# Tuning a nanobody against a bacterial nucleotidyl transferase domain

A proline in a helix is an unusual landmark: it has no backbone NH to donate, and its ring offers a small, rigid, nonpolar surface. One sits among the leucines and charged residues of this target, a bacterial polymerase nucleotidyl transferase domain-containing protein.

Target sequence: MIDLNKIKSILIQLKPELLLKYPIASIGLFGSVVRDDFNTNSDIDIIVDFNGNIGIEFVTLAEELEQKLNRKVDLVSRGGIKQKYFNVIEPEIIYV

Starting nanobody: QVQLQESGGGLVQAGGSLRLSCAASGTIVSIDAMGWYRQAPGKEREFVAAITSDGTIPYADSVKGRFTISRDNAKNTVYLQMNSLKPEDTAVYYCAVRLRLRGEPNPKVYWGQGTQVTVSS

Computed backbone of the complex, before any changes:
Amino acid sequence: MIDLNKIKSILIQLKPELLLKYPIASIGLFGSVVRDDFNTNSDIDIIVDFNGNIGIEFVTLAEELEQKLNRKVDLVSRGGIKQKYFNVIEPEIIYV
Amino acid sequence: QVQLQESGGGLVQAGGSLRLSCAASGTIVSIDAMGWYRQAPGKEREFVAAITSDGTIPYADSVKGRFTISRDNAKNTVYLQMNSLKPEDTAVYYCAVRLRLRGEPNPKVYWGQGTQVTVSS
Repeated sequence: MIDLNKIKSILIQLKPELLLKYPIASIGLFGSVVRDDFNTNSDIDIIVDFNGNIGIEFVTLAEELEQKLNRKVDLVSRGGIKQKYFNVIEPEIIYV
Repeated sequence: QVQLQESGGGLVQAGGSLRLSCAASGTIVSIDAMGWYRQAPGKEREFVAAITSDGTIPYADSVKGRFTISRDNAKNTVYLQMNSLKPEDTAVYYCAVRLRLRGEPNPKVYWGQGTQVTVSS
């Protein structure tokens, strides 16, 4: 079973390439992957904050992450969620 | 204002070596990452190598063991040493630099104009 430490390691190795392709300010893991209820059917929840314009590249980024992690990714934009929902997940976010 | 000065491309025989360089100049406050992409005619631009300020150095699988990326922080310059070159390495090589300018709150990525590398058999 893939675990949090393995997913973190993959993202750390990917980050330099992603920083050069996308206007990423931060990238983090949240949801079941950082909690004790992660299982073989769980998606990997990733939150990204952008410091520039993003359009179709959001879909491209999600597909690239899914390919590299070999698992479905639920990609969330920090700017695309309401502050109330961010307040709920913020304490568990593990940034890479 | 940022300028990226790329150099080191050219024509080389298969098995040969080239060293690309890319120097960033301007009112630069910080550089987060530097790297190289390449694009062969009729193909999509592909990642080659990158180096971050924290020292992570990924390479594309197709160049591992043959290419080495390095940087000189005093000169804001990234290098790509390309050894054991193959005809498949023929492409325009683009420098990419993620940096923050004085007076700007966020870093941005700047791209060079590209330098042609041609490897003949």

Every structure and binding effect here is computed, not measured. Each mutant is built on and compared with the best design so far, called the working design. Numbering runs sequentially along each chain and follows no antibody scheme.

## 1. A33V+R98D

A33V+R98D is predicted to diminish binding. It enlarges a CDR1 side chain and reverses a CDR3 charge. Neither the starting nanobody nor the mutant is placed reliably on the target, so contacts cannot explain the result.

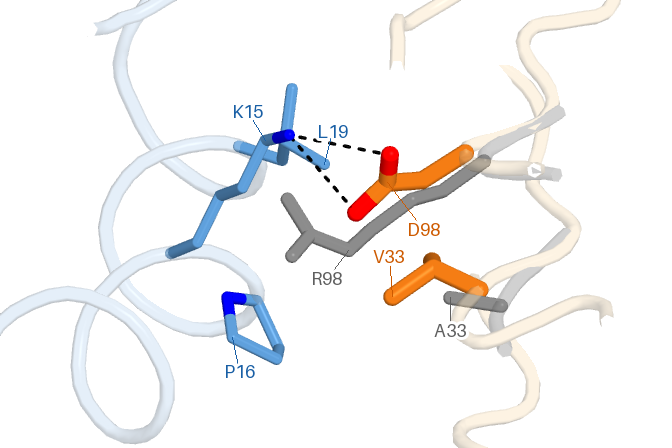
R98D and A33V near target Lys15, Pro16 and Leu19, with the old binder overlaid on the new pose (old side chains gray, new orange, target residues blue). Dashes in these pictures mark polar contacts in a single prediction; some don't hold up in repeat predictions, and the text doesn't count them.

## 2. T56W+V109M

T56W+V109M ranks worse. Both mutations add hydrophobic bulk, in CDR2 and CDR3 respectively, but no clear binding mode emerges and their effects cannot be separated.

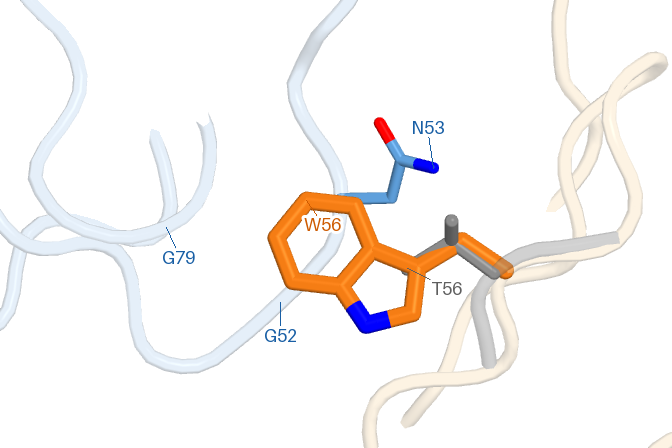
T56W near target Gly52, Asn53 and Gly79, with the old binder overlaid on the new pose.

## 3. A50V

With A50V, predicted binding is weaker. A branched side chain may be too bulky at this CDR2 position, though the placement is too uncertain to confirm that.

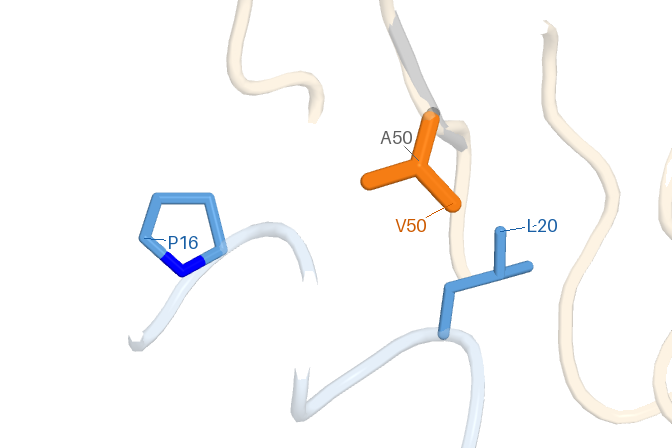
A50V beside target Pro16 and Leu20, with the old binder superimposed on the new pose.

## 4. R98K

The predicted effect of R98K is negative. Lysine keeps the charge in CDR3 but lacks arginine's flat guanidinium group, which can donate several hydrogen bonds. Charge alone therefore seems insufficient, although there is no dependable complex to inspect.

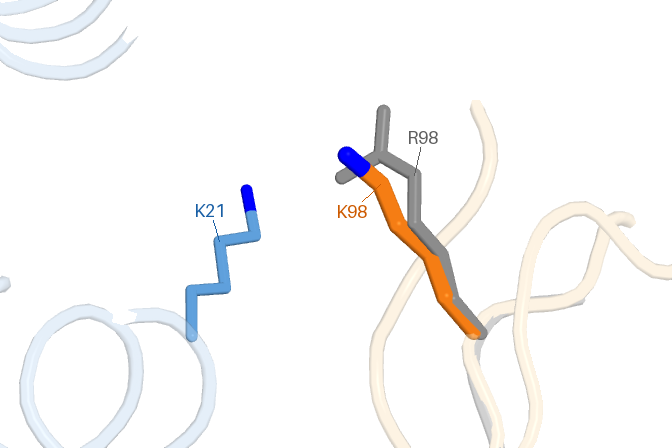
R98K near target Lys21, with the old binder overlaid on the new pose.

## 5. R98K+V109A

R98K+V109A is less likely to bind, by the model. Trimming the binder's Val109 does not make the lysine version competitive, and the orientation remains unresolved.

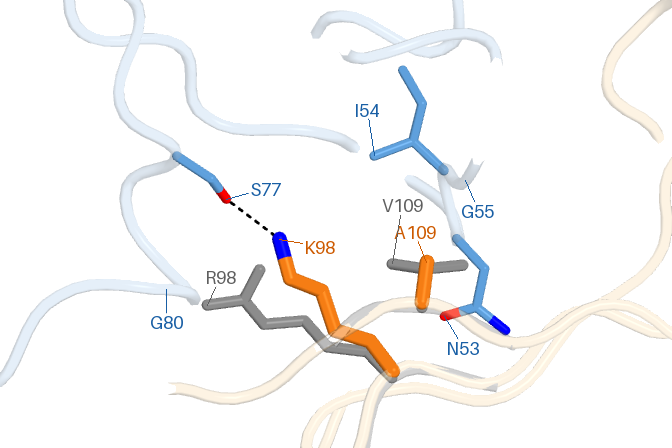
R98K and V109A near target Asn53, Ile54 and Gly55, with the old binder superimposed on the new pose.

## 6. V97F+R98I+P107N

V97F+R98I+P107N ranks worse. CDR3 gains an aromatic ring while losing a positive charge and a proline's rigidity. No trustworthy contacts show which change matters.

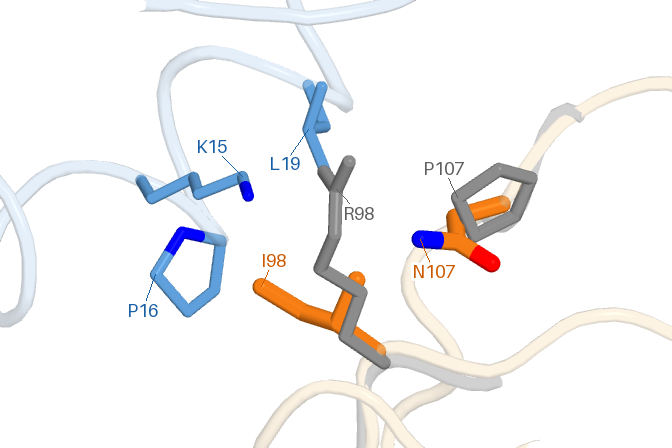
R98I and P107N near target Lys15, Pro16 and Leu19, with the old binder overlaid on the new pose.

## 7. G35V+A96K+N106T

G35V+A96K+N106T is predicted to diminish binding. Two very small binder residues grow considerably, so crowding is plausible, but the model gives no settled arrangement in which to check.

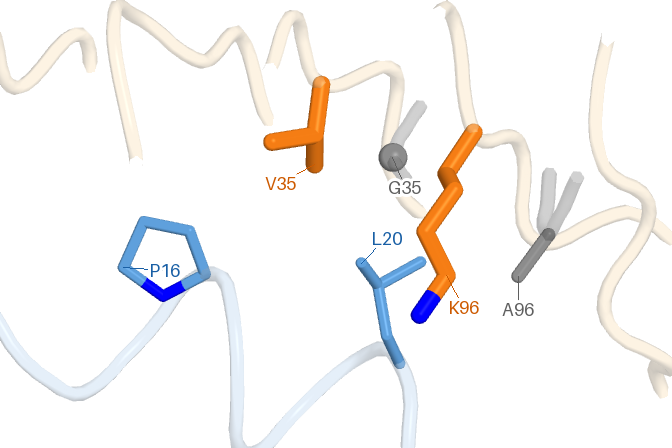
A96K and G35V with target Pro16 and Leu20.

## 8. T56S

Predicted binding is weaker with T56S. Serine keeps threonine's hydroxyl and drops its methyl. Nonpolar surface may be useful here, though neither version docks convincingly.

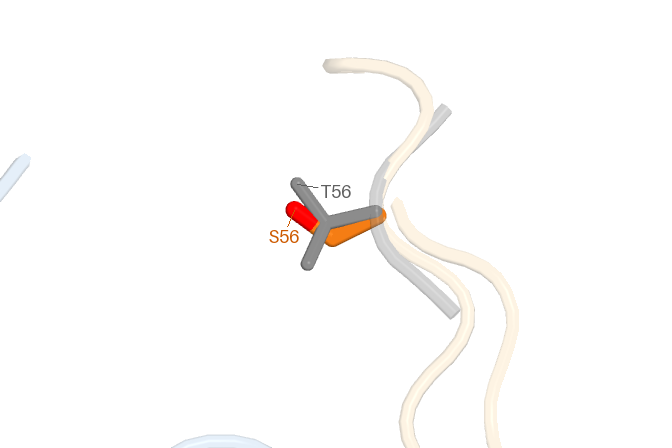
T56S, with the old binder overlaid on the new pose and no target residue close enough to draw.

## 9. T52M

T52M has a negative predicted effect. A short, polar CDR2 side chain becomes long and greasy. The binding mode is still undefined, leaving the cause open.

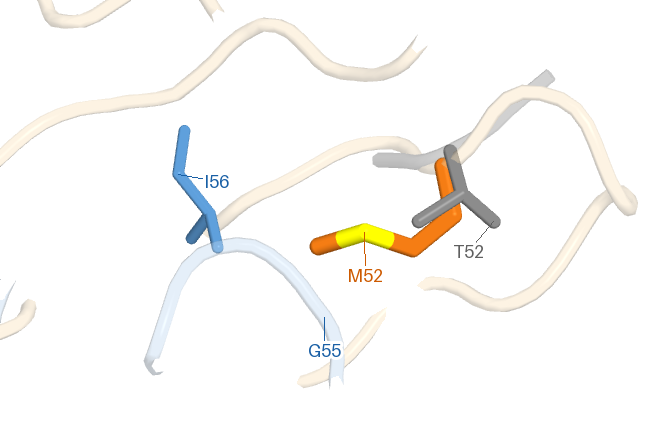
T52M near target Gly55 and Ile56, with the old binder superimposed on the new pose.

## 10. T56I

T56I is predicted to boost binding. The nanobody now has a well-defined position, with its Ile56 resting against target Ile12, Gln13 and Pro16.

Isoleucine keeps threonine's beta branching but replaces the hydroxyl with hydrocarbon, which plausibly suits the target's isoleucine and proline ring. Serine lost here, as did tryptophan in a double mutant, so a medium-sized aliphatic group looks like the best fit. T56I enters the working design.

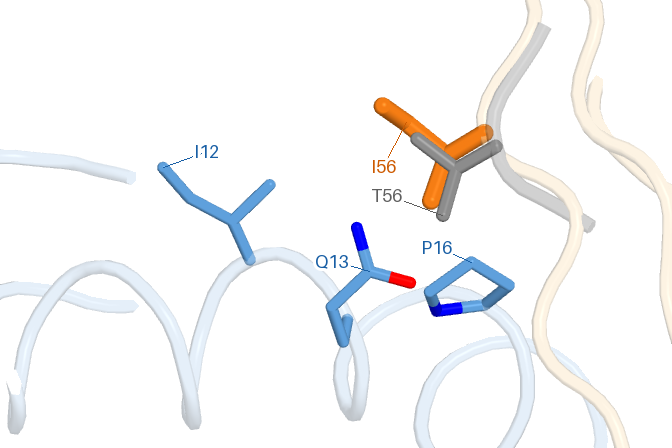
T56I with target Ile12, Gln13 and Pro16.

## 11. R98Q+N106I+V109L

R98Q+N106I+V109L ranks far worse. In the working design, binder Arg98 lies against target Leu19 and hydrogen-bonds to the backbone of target Ile24. Binder Asn106 meets target Asn51, and binder Val109 meets target Leu20.

The mutant alters all these contact residues and can no longer be placed reliably. Losing arginine is a reasonable suspect, given R98K, but is not isolated here.

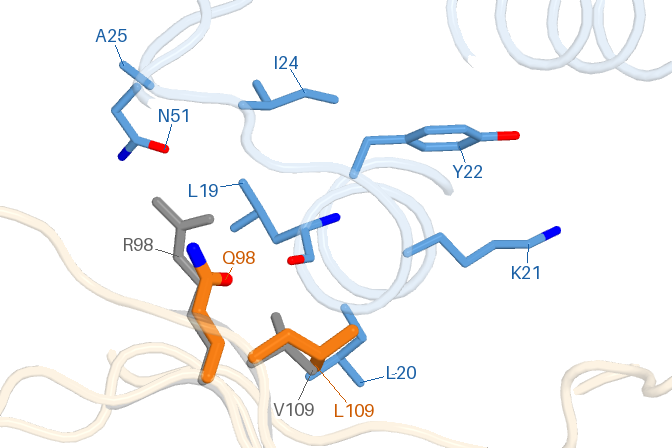
R98Q and V109L overlaid on the earlier pose, near target Leu19, Leu20, Ile24 and Asn51.

## 12. A33P+L101P+N106M

With A33P+L101P+N106M, predicted binding is much stronger. Binder Ala33 contacted only target Leu20, whereas Pro33 reaches Pro16, Leu19 and Leu20. Binder Met106 keeps asparagine's contact with target Asn51, and position 101 makes no consistent contact before or after. Framework Tyr37 stops packing against target Lys21.

A compact ring nestled among nonpolar helix residues is the most visible explanation, but the methionine or a stiffer CDR3 could also contribute. All three mutations are carried forward.

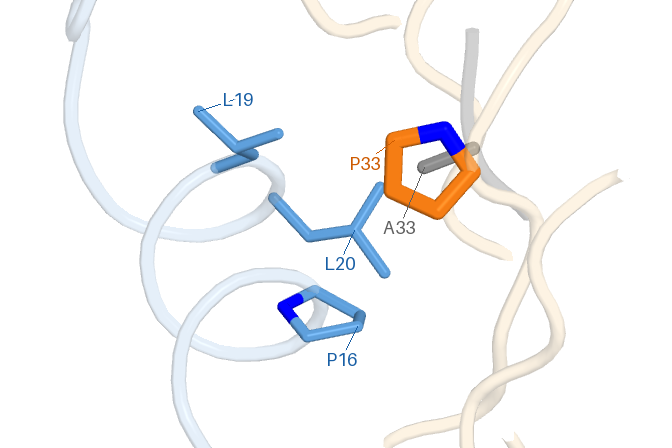
A33P with target Pro16, Leu19 and Leu20.

## 13. I57P

I57P is predicted to diminish binding sharply. Binder Ile57 had no persistent target contact, and Pro57 only grazes target Gln13. Meanwhile, the binder's neighboring Ile56 loses its packing against target Pro16. The mutation creates consecutive prolines at 57 and 58, which may hold CDR2 in an awkward shape.

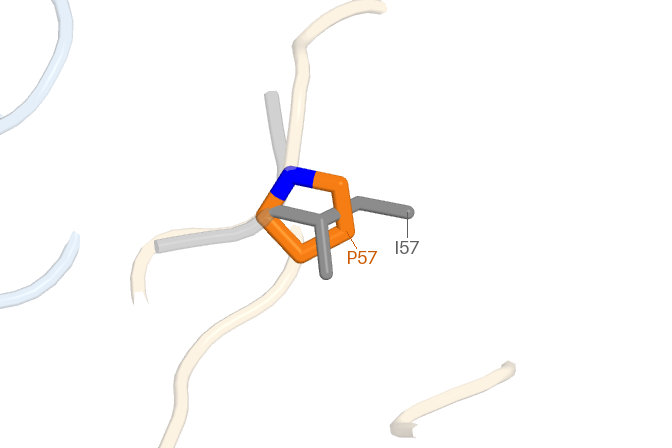
I57P, with no target residue near enough to draw.

## 14. P33K

P33K is far less likely to bind, by the model. The binder's proline sat against target Pro16, Leu19 and Leu20, and with lysine no credible complex remains. A long, charged side chain is probably a poor match for this close, nonpolar contact.

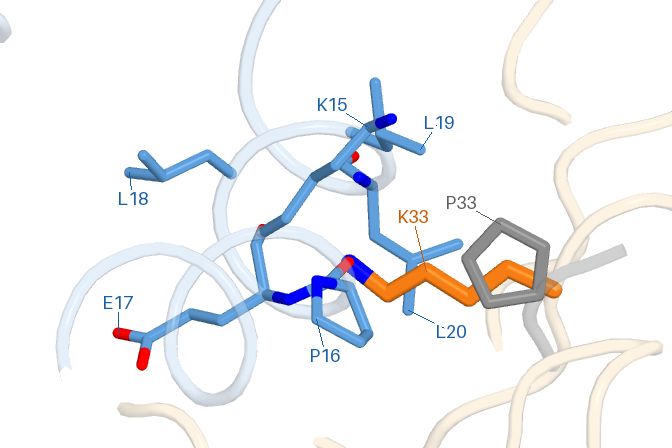
P33K overlaid on the earlier pose, beside target Lys15 through Leu20.

## 15. A96L

A96L ranks worse. Binder Ala96 only brushed target Leu20, while Leu96 packs against it, and the backbone of binder Pro107 gains a hydrogen bond to target Asn51. However, framework Tyr37 loses its own packing with Leu20. The larger side chain may displace a more useful contact than it supplies.

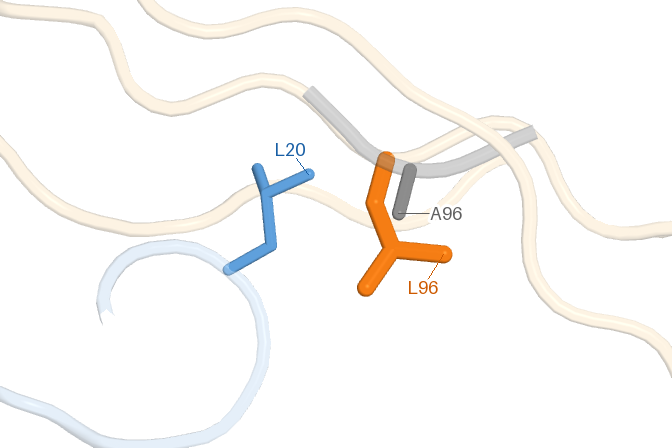
A96L beside target Leu20.

## 16. G35S

The predicted effect of G35S is strongly negative. Glycine and serine both merely skim target Leu20, but binder Tyr37 loses its packing there and its hydrogen bond to the backbone of target Glu17. Even a small side chain at this CDR1 position seems to disturb how the framework seats against the helix.

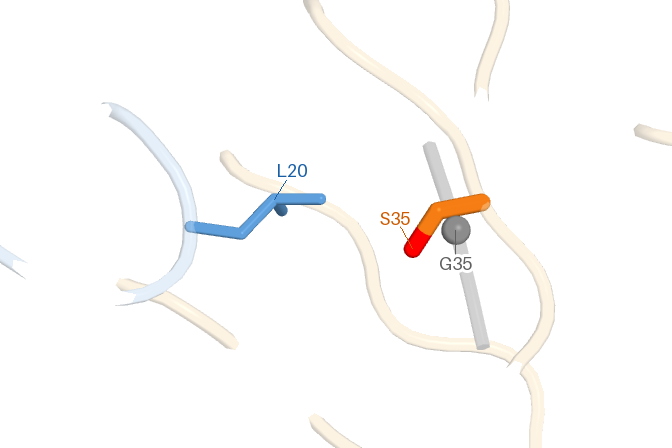
G35S beside target Leu20.

## 17. P33V+A96W+V97Y

Predicted binding is much weaker with P33V+A96W+V97Y. The binder gives up the proline that met target Pro16, Leu19 and Leu20, and puts large aromatics at two positions that lightly touched Leu20. Its placement becomes uncertain. Overcrowding is plausible, but no single mutation can be blamed.

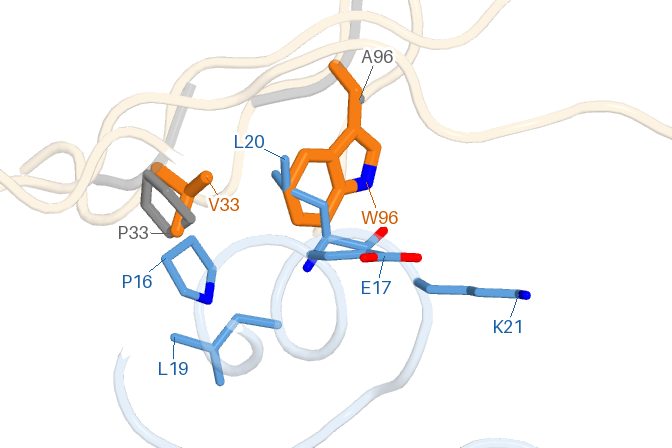
P33V and A96W overlaid on the earlier pose, near target Pro16, Glu17, Leu19, Leu20 and Lys21.

## 18. P33G

P33G ranks far worse. Glycine removes the ring that contacted target Pro16, Leu19 and Leu20 and loosens the CDR1 backbone, and the defined binding mode disappears. Together with P33K, this suggests that the position needs compact nonpolar bulk, perhaps with rigidity too.

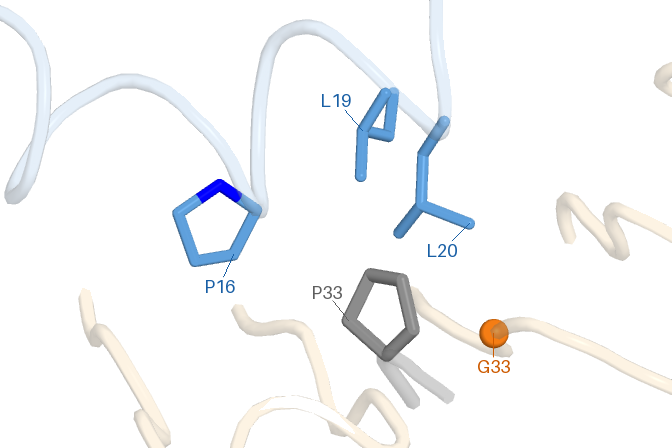
P33G with target Pro16, Leu19 and Leu20.

## 19. I57P+P58G

I57P+P58G is predicted to boost binding. Binder Pro58 rested on target Pro16 while Ile57 had no stable contact, and both new residues only graze Gln13 and Pro16.

The contact gains lie elsewhere: binder Ala96 now packs against target Leu20, and binder Arg98 hydrogen-bonds to the backbones of Leu19 and Leu20. In exchange, binder Pro33 loses its packing with target Pro16, binder Ile56 its packing with Gln13, and binder Tyr37 its hydrogen bond to Glu17.

I57P alone ranked far worse on the same working design, so P58G rescues it, possibly by giving the backbone freedom to accommodate the new proline. P58G alone is untested. Both mutations are kept.

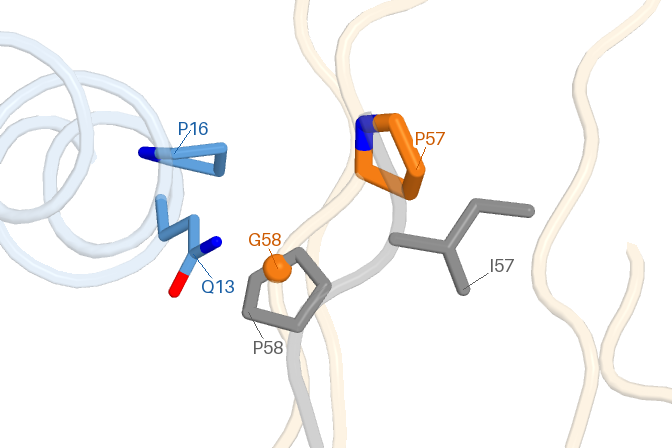
P58G and I57P with target Gln13 and Pro16.

## What this target wants

The best design is mutant 19, which carries A33P+T56I+I57P+P58G+L101P+N106M. It ranks far better than the start and has a confidently predicted interface.

Final sequence: QVQLQESGGGLVQAGGSLRLSCAASGTIVSIDPMGWYRQAPGKEREFVAAITSDGIPGYADSVKGRFTISRDNAKNTVYLQMNSLKPEDTAVYYCAVRLRPRGEPMPKVYWGQGTQVTVSS

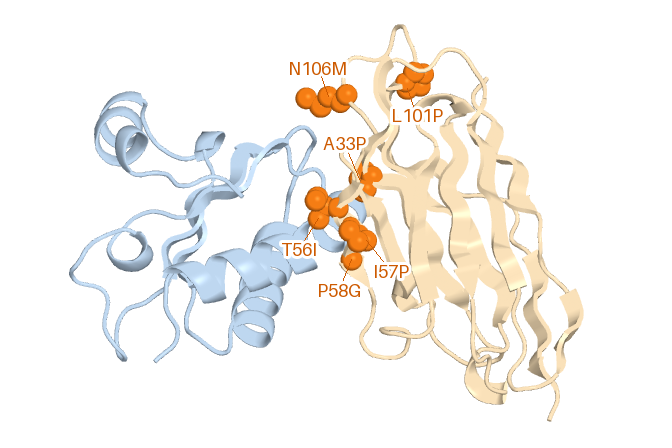
The whole final complex, with the target pale blue, the binder pale orange and side chains that differ from the start as orange spheres.

The predictions favor a close, largely nonpolar fit around target Pro16, Leu19 and Leu20. Binder Pro33 covers both leucines, Tyr37 and Ala96 meet Leu20, Ala50 and Thr52 meet Pro16, and framework Phe47 lies against Glu17.

Where the helix ends, they favor arginine at binder position 98, which hydrogen-bonds to the backbones of target Leu19, Leu20 and Tyr22 and rests on Pro23. Binder Met106 and Pro107 extend the interface to target Asn51, with Met106 also reaching Gly52. In CDR2, the model prefers isoleucine at 56, although it is not among the final design's main contacts, and accepts proline at 57 when glycine follows.

The predictions argue against enlarging binder Gly35, Ala50, Thr52 or Ala96, putting lysine or glycine at 33, replacing Arg98, or pairing prolines at 57 and 58. Overall, they favor compact side chains that leave room for the target's leucines, with an arginine to engage the backbone beside them.